The target is a YdhG-like domain-containing protein from Fulvivirgaceae. Its binding site spreads over several strands and their neighbouring loops, mixing aromatic and other nonpolar side chains with polar and positively charged ones.

Target sequence: MKTGIKTADEYLDGLPEDVQVTLEKLRRSIRAAAPKAEEIIRYGIVVFRQGDWLVGFGAFKNHCGFYVMSNSVLKRFEKEVAGYEKATGTIRFPLDKALPAALVKSIVKARMEENEAARVLKEAKASAKKRTAKTSARKKGAKAQK

The starting design, a 74-residue minibinder: MRRERRERVRELLEELRRAGVEMSEEEAEVFYEFIRSPPYSGFDFSEVGGLLLYLEAQGLSFEEEFERFRRRRA

Backbone model:
């Protein structure tokens, strides 16, 4: 693998032909589910971002990795991915056999949903923290008046 | 095991460099233990980029997590 790879096209062009075909199928499925996602190289692998990190993939000596980055999403698809070797947030699959396109699209959409839910929750927590700070300030003011 | 470990650490150092992380061989020896420790022990040595991406997606700093691990070993 060459150092200084800057694009997904460069990454894929450096792979054996059968691996390139396998990962092009994965790439197409991700793009179909997330057509607005930015496709970049990060940490030497192909990564997709739409506001926040979405999914990624890479090829290694003996397998490909599909980086879902979420154990809860993998749990949601537990039956569909039972036949694959897994790591934390990760599905491993053969160099010469693509993941099913429908499965990939479903996982990517679930990740998009999960990222949106996390954003909403983060905003709700920030609002609650503001209310708690206001309540504490009001209590201190009341004590001072007494 | 000793010769195999040294070869694996050198492979890990190359994967770290591919992921954009420069380490000394001494630091890579410690990182080898880090990536084999819970909760990271499921990652393959070749998947350093995947590990770093996972940490970032969780809102974690690789540098802080690795330094915390180093302090516990000291």
């Amino acid at each position: 693998m060459k150092t200084g790879i800057k694009t997904a096209d460069e990454y894929l062009d450096g792979l054996p032909e059968d691996v390139q075909v396998t990962l092009e199928k994965l790439r197409r499925s991700i793009r179909a589910a997330a057509p607005k996602a930015e496709e970049i190289i990060r940490y030497g692998i192909v990564v997709f971002r739409q506001g926040d990190w979405l999914v990624g993939f890479g090829a290694f000596k003996n397998h490909c990795g599909f980086y879902v980055m979420s154990n809860s999403v993998l749990k949601r698809f537990e039956k569909e991915v039972a036949g694959y070797e897994k790591a934390t947030g990760t599905i491993r699959f053969p160099l010469d056999k693509a993941l099913p396109a429908a499965l990939v699209k479903s996982i990517v959409k679930a990740r998009m949903e999960e990222n949106e839910a996390a954003r909403v929750l983060k905003e709700a927590k920030a609002s609650a923290k503001k209310r708690t700070a206001k309540t504490s300030a009001r209590k201190k003011g009341a004590k001072a008046q007494k | 095991m000793r010769r195999e470990r040294r070869e694996r650490v050198r492979e890990l150092l190359e994967e770290l460099r591919r992921a954009g992380v420069e380490m000394s061989e001494e630091e890579a020896e410690v990182f080898y233990e880090f990536i084999r420790s819970p909760p990271y022990s499921g990652f393959d040595f070749s998947e350093v980029g995947g590990l770093l991406l996972y940490l970032e997606a969780q809102g974690l700093s690789f540098e802080e997590e690795f330094e915390r691990f180093r302090r516990r070993r000291a």

Every statement about binding traces back to a computed assessment of the interface, and the structures too are modelled, not measured. Each round makes one or two swaps in the parent, the best binder so far.

## Round 1

Binder Ala19 rests on target Tyr43, and binder Leu53 lies against target Val47, Trp53 and Met69. What does Ala19→Gly + Leu53→Ala do?

Prediction: The pair is predicted to diminish binding and is dropped. Gly19 only grazes the target, Ala53 reaches just target Trp53, and binder Glu56 loses its hydrogen bond to that tryptophan. The smaller residues probably leave nonpolar surface uncovered.

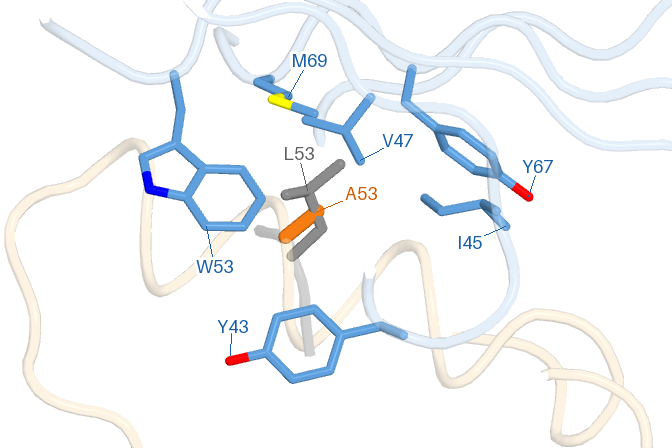
Leu53→Ala, with the old side chain gray, the new one orange, and target residues including Val47, Trp53 and Met69 blue. In every panel, a dashed line is a polar contact in that particular model; the text follows the consensus of the predictions, so the two can differ.

## Round 2

Phe43, in the binder's loop, leans on target Thr88, while Leu53, in its third helix, covers target Val47, Trp53 and Met69. How does Phe43→Leu + Leu53→Glu fare?

Prediction: These swaps are predicted to diminish binding sharply, so the parent stays. No reliable bound arrangement emerges. Burying a charge in a nonpolar patch is a plausible cause, though the lost ring may also matter.

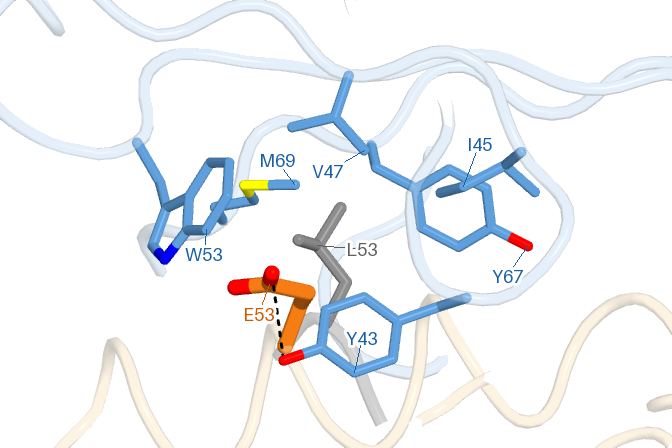
Leu53→Glu beside target Val47, Trp53 and Met69.

## Round 3

The binder's loop residue Glu47 touches target Phe60, hydrogen-bonds to His63 and forms a salt bridge with Arg92. What follows from Glu47→Phe?

Prediction: Phenylalanine is predicted to diminish binding, and glutamate stays. The ring meets target His63, Gly65, Tyr67 and Thr90 but makes neither polar bond. Binder Asp44 takes over the bridge to Arg92, while binder Gly42 loses its backbone bond there. The new packing apparently cannot repay the disturbed polar network.

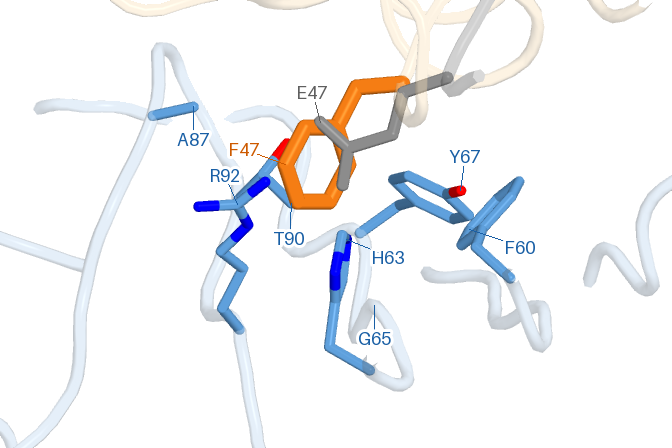
Glu47→Phe among target Phe60, His63, Tyr67 and Arg92.

## Round 4

On the binder's third helix, Tyr54 lies against target Met69 and Thr88, and Glu56 pairs with target Arg42 while hydrogen-bonding to Tyr43 and Trp53. What is the effect of Tyr54→Ser + Glu56→Asp?

Prediction: The combination is predicted to diminish binding and is set aside. Ser54 has no lasting contact, and hydrogen bonds from binder Gly42 and Gln58 vanish. Asp56 keeps most of glutamate's interactions, so the missing ring seems the likelier cause.

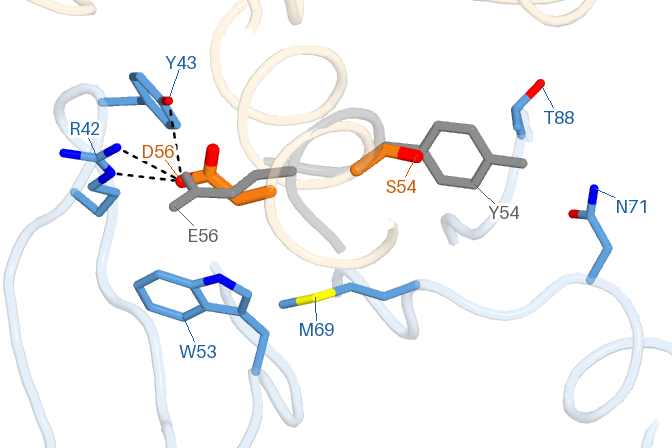
Tyr54→Ser + Glu56→Asp with target Arg42, Tyr43, Trp53, Met69 and Thr88.

## Round 5

Binder Ser46, in the loop, touches target Phe60, and binder Ala57, in the third helix, touches target Met69. What happens with Ser46→Glu + Ala57→Asp?

Prediction: Together they are predicted to boost binding, and both enter the parent. The old contacts remain, while Glu46 adds a hydrogen bond to the backbone of target Lys61 and Asp57 a salt bridge with target Arg111. Binder Ser41 also gains backbone bonds to target Thr88. Each acid seems to find a suitable partner, but their contributions cannot be separated here.

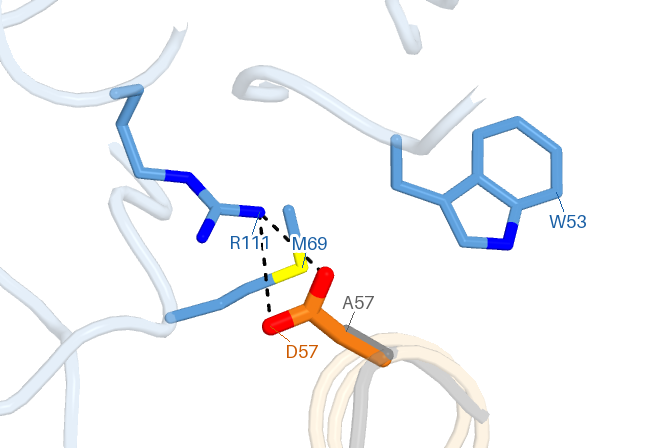
Ala57→Asp near target Trp53, Met69 and Arg111.

## Round 6

Binder Leu53 now nestles among target Tyr43, Val47, Trp53 and Met69. How does Leu53→Met compare?

Prediction: Binding is predicted to stay about the same, so leucine remains. Methionine keeps those partners and also reaches target Arg42. It probably fills the nonpolar patch about as well as leucine does.

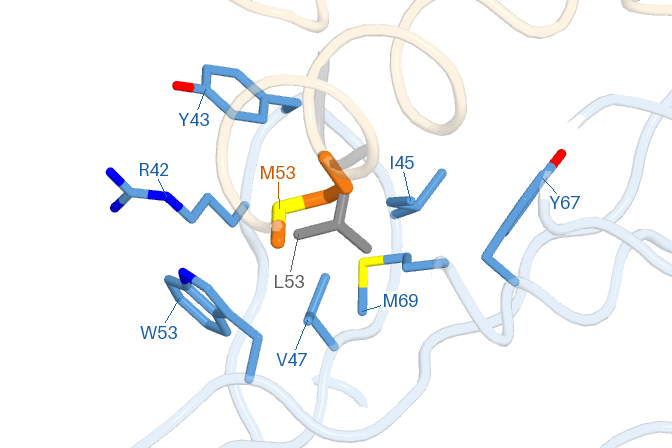
Leu53→Met amid target Arg42, Tyr43, Val47, Trp53 and Met69.

## Round 7

In the binder's third helix, Gly50 skims target Ile45 and Tyr67, while Tyr54 contacts target Met69 and Thr88 and hydrogen-bonds to Asn71. What comes of Gly50→Glu + Tyr54→Ile?

Prediction: This is predicted to diminish binding greatly, and neither swap is kept. The binder cannot be placed with confidence. Glutamate may not fit where glycine faces the target, and isoleucine may be a poor substitute for a broad ring.

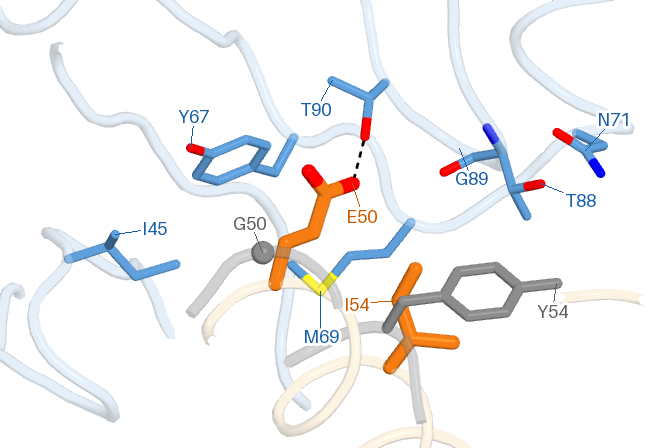
Gly50→Glu + Tyr54→Ile with target Ile45, Tyr67, Met69, Asn71 and Thr88.

## Round 8

Binder Gly49, in the same helix, lightly brushes target Tyr43 and Ile45, and binder Tyr54 still meets target Met69, Asn71 and Thr88. What about Gly49→Phe + Tyr54→Val?

Prediction: The parent stands, as the pair is predicted to diminish binding severely. With no dependable model of the complex, crowding at position 49 and loss of the ring at 54 both remain possible explanations.

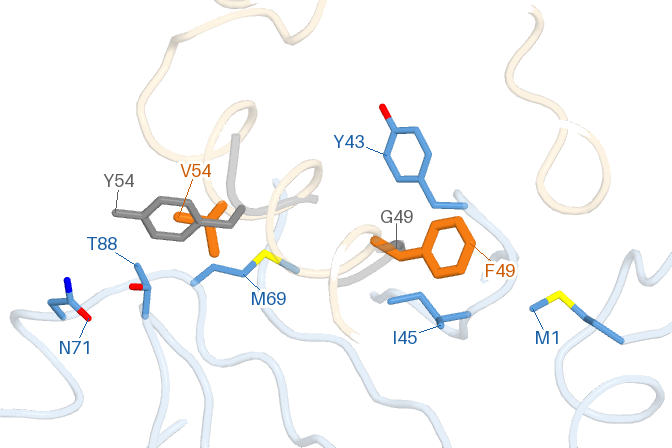
Gly49→Phe + Tyr54→Val with target Tyr43, Ile45, Met69 and Thr88.

## Round 9

The binder's loop residue Ser41 bonds through its backbone to target Thr88, and its Glu56 engages target Arg42, Tyr43 and Trp53. What does Ser41→Tyr + Glu56→Ser do?

Prediction: Little change in binding is expected, and the parent is retained. Tyr41 only grazes target Thr88. Ser56 loses the salt bridge but still touches target Tyr43 and hydrogen-bonds to Trp53. The bridge seems dispensable, unless the swaps offset each other.

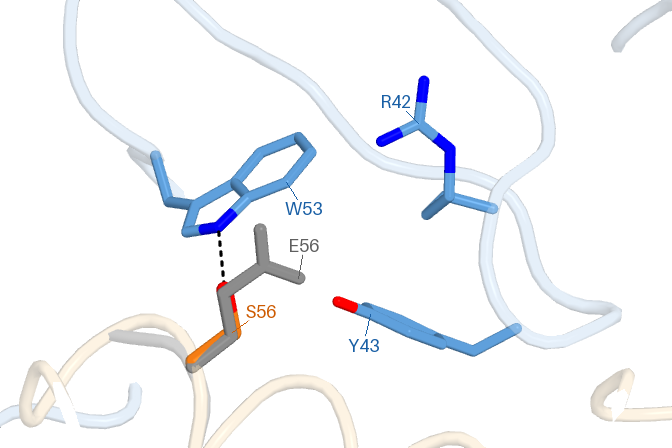
Glu56→Ser beside target Arg42, Tyr43 and Trp53.

## Round 10

In the binder's loop, Ser41 has its backbone bonds to target Thr88, and Asp44 only just reaches target Arg92. How does Ser41→Ala + Asp44→Ala turn out?

Prediction: The alanines are predicted to leave binding much as it is and are not adopted. Ala41 has no stable contact, and Ala44 skims target His63 and Arg92. Neither original side chain appears essential.

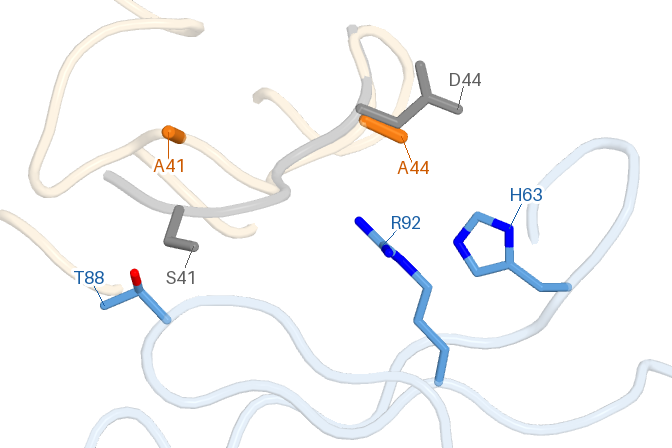
Ser41→Ala + Asp44→Ala near target His63, Thr88 and Arg92.

## Round 11

Gly42, in the binder's loop, makes a backbone hydrogen bond to target Arg92. What is the result of Gly42→Ser?

Prediction: Serine is predicted to boost binding and joins the parent. It keeps that bond, rests on target Ala87, and hydrogen-bonds to both the backbone and side chain of Thr88, while binder Ser41 lets go of that threonine. The small hydroxyl side chain probably anchors the loop better.

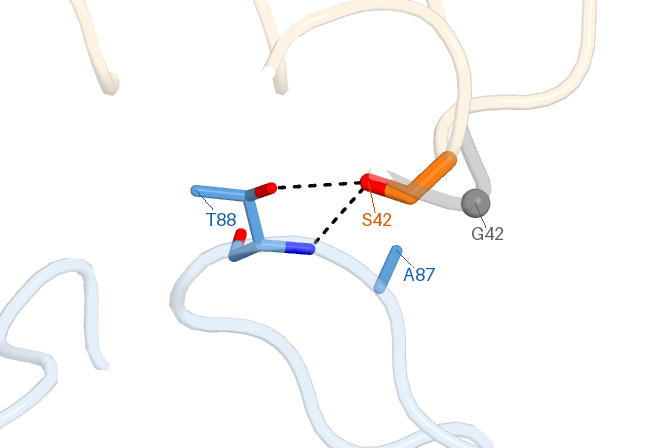
Gly42→Ser next to target Ala87 and Thr88.

## Round 12

Also in the loop, binder Pro39 bonds through its backbone to target Thr88, and binder Phe43 covers target Ala87 and Thr88. Where does Pro39→Leu + Phe43→Val lead?

Prediction: It is predicted to diminish binding, so both swaps are discarded. The new residues make only glancing contact, and binder Ser42 loses its bonds to target Thr88. The proline, the aromatic ring or both may hold the loop in position.

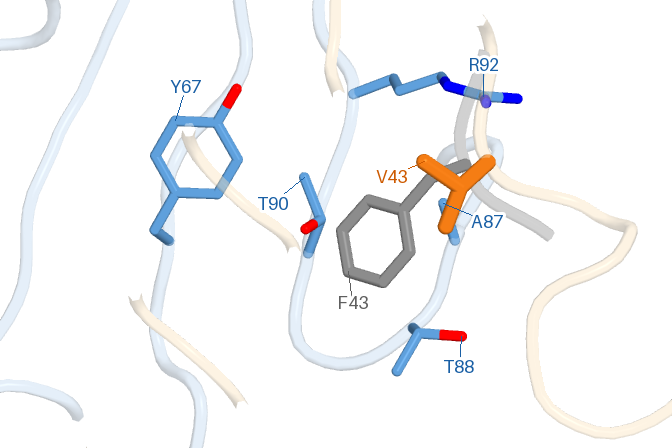
Phe43→Val by target Ala87, Thr88 and Arg92.

## Round 13

Binder Glu22 sits in a loop without lasting target contact, whereas binder Glu46 touches target Phe60 and bonds to the Lys61 backbone. How does Glu22→Leu + Glu46→Tyr fare?

Prediction: These changes are predicted to diminish binding and go no further. Leu22 likewise has no partner, and Tyr46 merely brushes target Phe60. Losing the hydrogen bond at position 46 is the likelier explanation.

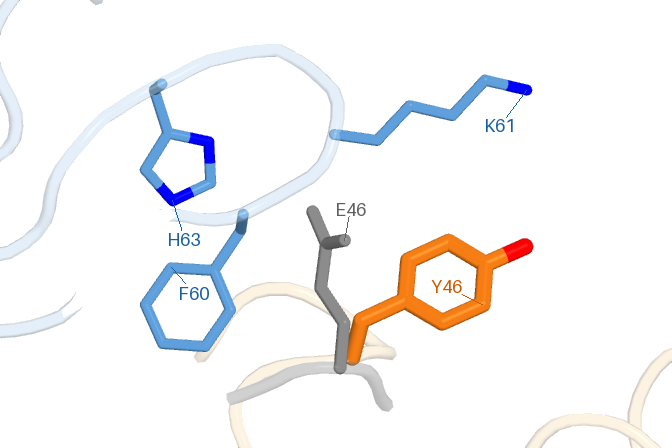
Glu46→Tyr near target Phe60, Lys61 and His63.

## Round 14

Val30, in the binder's second helix, has no regular target contact, while its Leu53 rests on target Val47, Trp53 and Met69. What happens with Val30→Leu + Leu53→Met?

Prediction: Predicted binding holds about level, and the parent is unchanged. Leu30 stays out of the interface, and Met53 adds target Arg42 and Tyr43. Touching more residues seems to bring little once the patch is covered.

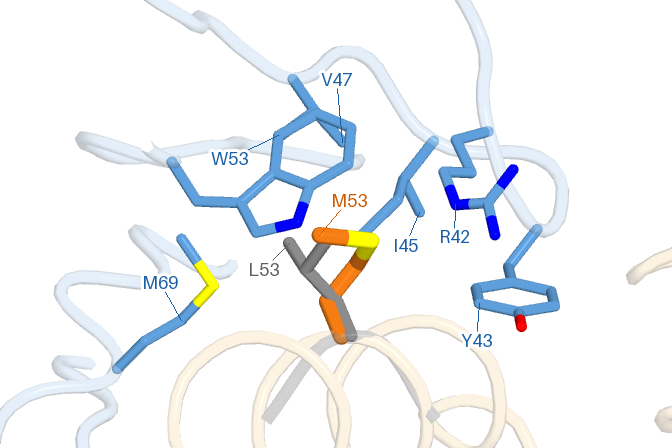
Leu53→Met with target Arg42, Tyr43, Val47, Trp53 and Met69.

## Round 15

Binder Glu46 still lies against target Phe60 and bonds to the Lys61 backbone. What does Glu46→Pro do?

Prediction: Proline is predicted to diminish binding, so glutamate is kept. Pro46 makes no persistent contact, and the contacts of binder Glu56 shift. This lone swap suggests that glutamate's interactions matter, although proline may also distort the loop.

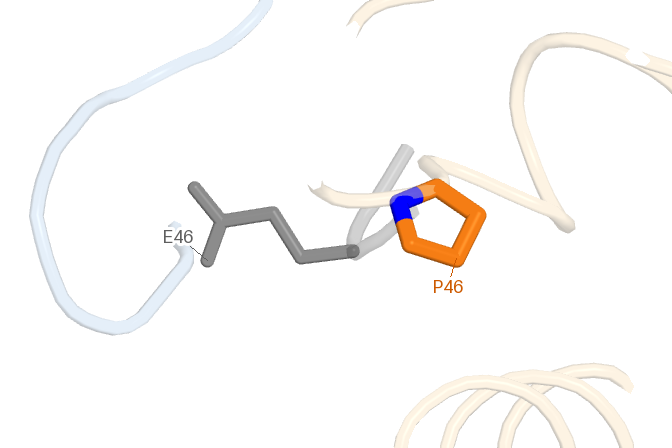
Glu46→Pro, with the old binder overlaid on the new pose and no target residue near enough to draw.

## Round 16

Binder Phe43 sits on target Ala87 and Thr88, and binder Gln58, in the third helix, hydrogen-bonds to the backbone of target Met69. What follows from Phe43→Gln + Gln58→Phe?

Prediction: The exchange is predicted to diminish binding steeply and is rejected. No trustworthy placement of the binder results. Removing the loop's ring, replacing a hydrogen-bonding side chain with a bulky nonpolar one, or both could be responsible.

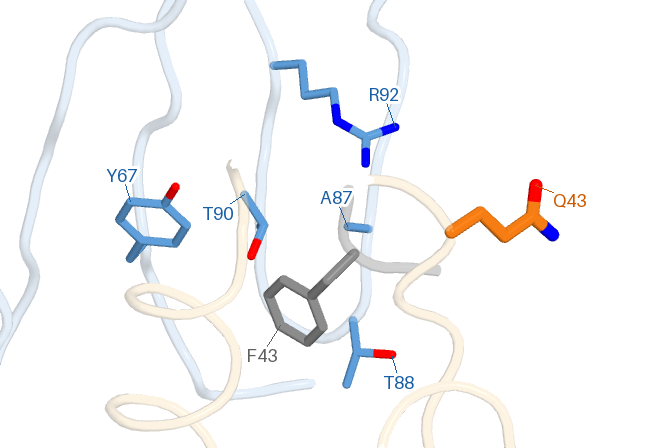
Phe43→Gln, with the variant overlaid on the parent's pose near target Ala87, Thr88 and Arg92.

## Round 17

Binder Phe43 contacts target Ala87 and Thr88, while binder Tyr54 touches target Met69 and Thr88 and bonds to Asn71. What is the effect of Phe43→Tyr + Tyr54→Trp?

Prediction: This pair is predicted to boost binding and is carried forward. Both rings preserve the packing. The binder's new Tyr43 hydrogen-bonds to the backbone of target Thr88, and Trp54 trades the Asn71 bond for one to the backbone of target Met69. Rings bearing hydrogen-bond donors seem to suit this surface, though neither swap is tested alone.

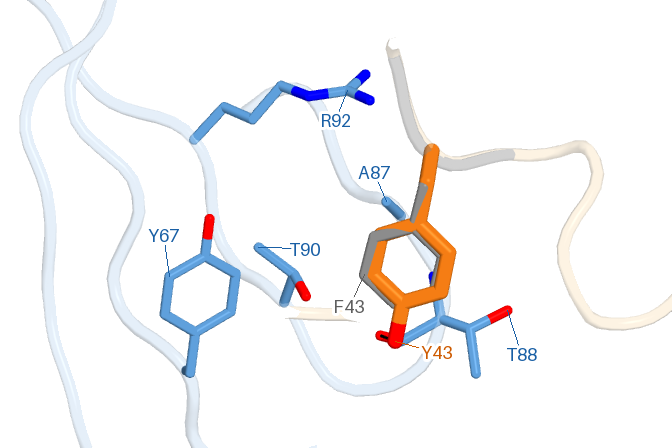
Phe43→Tyr beside target Tyr67, Ala87, Thr88 and Arg92.

## Round 18

Ala19, in the binder's first helix, touches target Tyr43, and binder Glu46 meets target Phe60 and the Lys61 backbone. What comes of Ala19→Leu + Glu46→Lys?

Prediction: The swaps are predicted to diminish binding drastically, leaving the parent in place. The modelled complex is too uncertain to show contacts. Lysine cannot accept glutamate's hydrogen bond and may be repelled by target Lys61, while leucine may crowd target Tyr43.

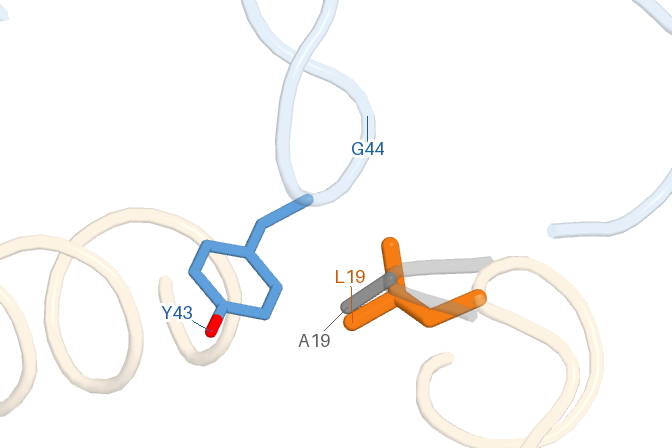
Ala19→Leu by target Tyr43 and Gly44.

## Round 19

Binder Leu53 lies among target Tyr43, Val47, Trp53 and Met69, and Glu63, in the binder's fourth helix, has no consistent partner on the target. How does Leu53→Met + Glu63→Arg compare?

Prediction: No appreciable shift in binding is predicted, so the parent stays. Met53 again adds target Arg42, and Arg63 remains unengaged. Leucine and methionine appear interchangeable here.

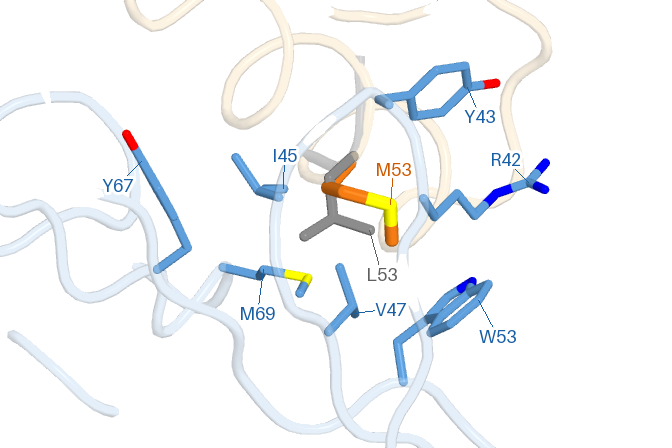
Leu53→Met among target Arg42, Tyr43, Val47, Trp53 and Met69.

## The best design

The best design comes from round 17 and carries Gly42→Ser + Phe43→Tyr + Ser46→Glu + Tyr54→Trp + Ala57→Asp. Together these are predicted to boost binding greatly over the start, and the interface is modelled with confidence.

Final sequence: MRRERRERVRELLEELRRAGVEMSEEEAEVFYEFIRSPPYSSYDFEEVGGLLLWLEDQGLSFEEEFERFRRRRA

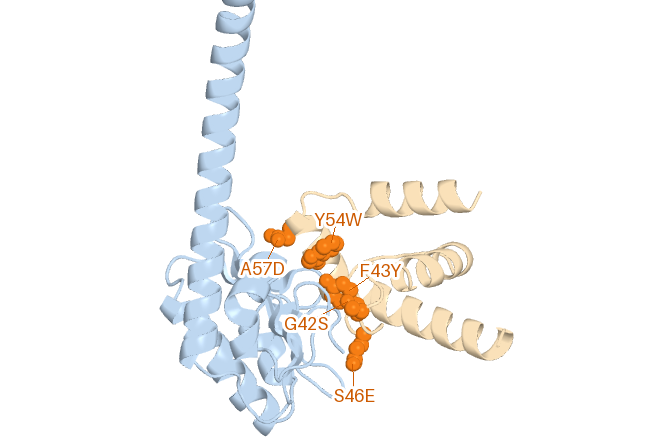
The whole final complex, with the target pale blue, the binder pale orange and side chains that differ from the start as orange spheres.

## What this target wants

The predictions favor a binder that grips with its third helix and the preceding loop. On the helix, they favor leucine or methionine at 53, covering target Val47, Trp53 and Met69, and a large aromatic at 54, against target Met69 and Thr88. Aspartate at 57 can pair with target Arg111, whereas the salt bridge from binder position 56 seems less important.

In the loop, they favor serine at 42 and an aromatic ring at 43, both against target Ala87 and Thr88. They also favor glutamate at 46, for the target's Lys61 backbone, and at 47, for its His63 and Arg92. Every predicted gain preserves the swapped positions' packing and adds a hydrogen bond to the target's backbone.

The predictions argue against phenylalanine at binder position 47 and against giving up glutamate at 46. With less certainty, because the swaps come in pairs, they disfavor a tiny or charged residue at 53, nonaromatic residues at 43 and 54, bulk in place of glycine at 49 and 50, and replacing Ala19. The swaps tried at binder positions 30, 41, 44 and 63 appear to make little difference.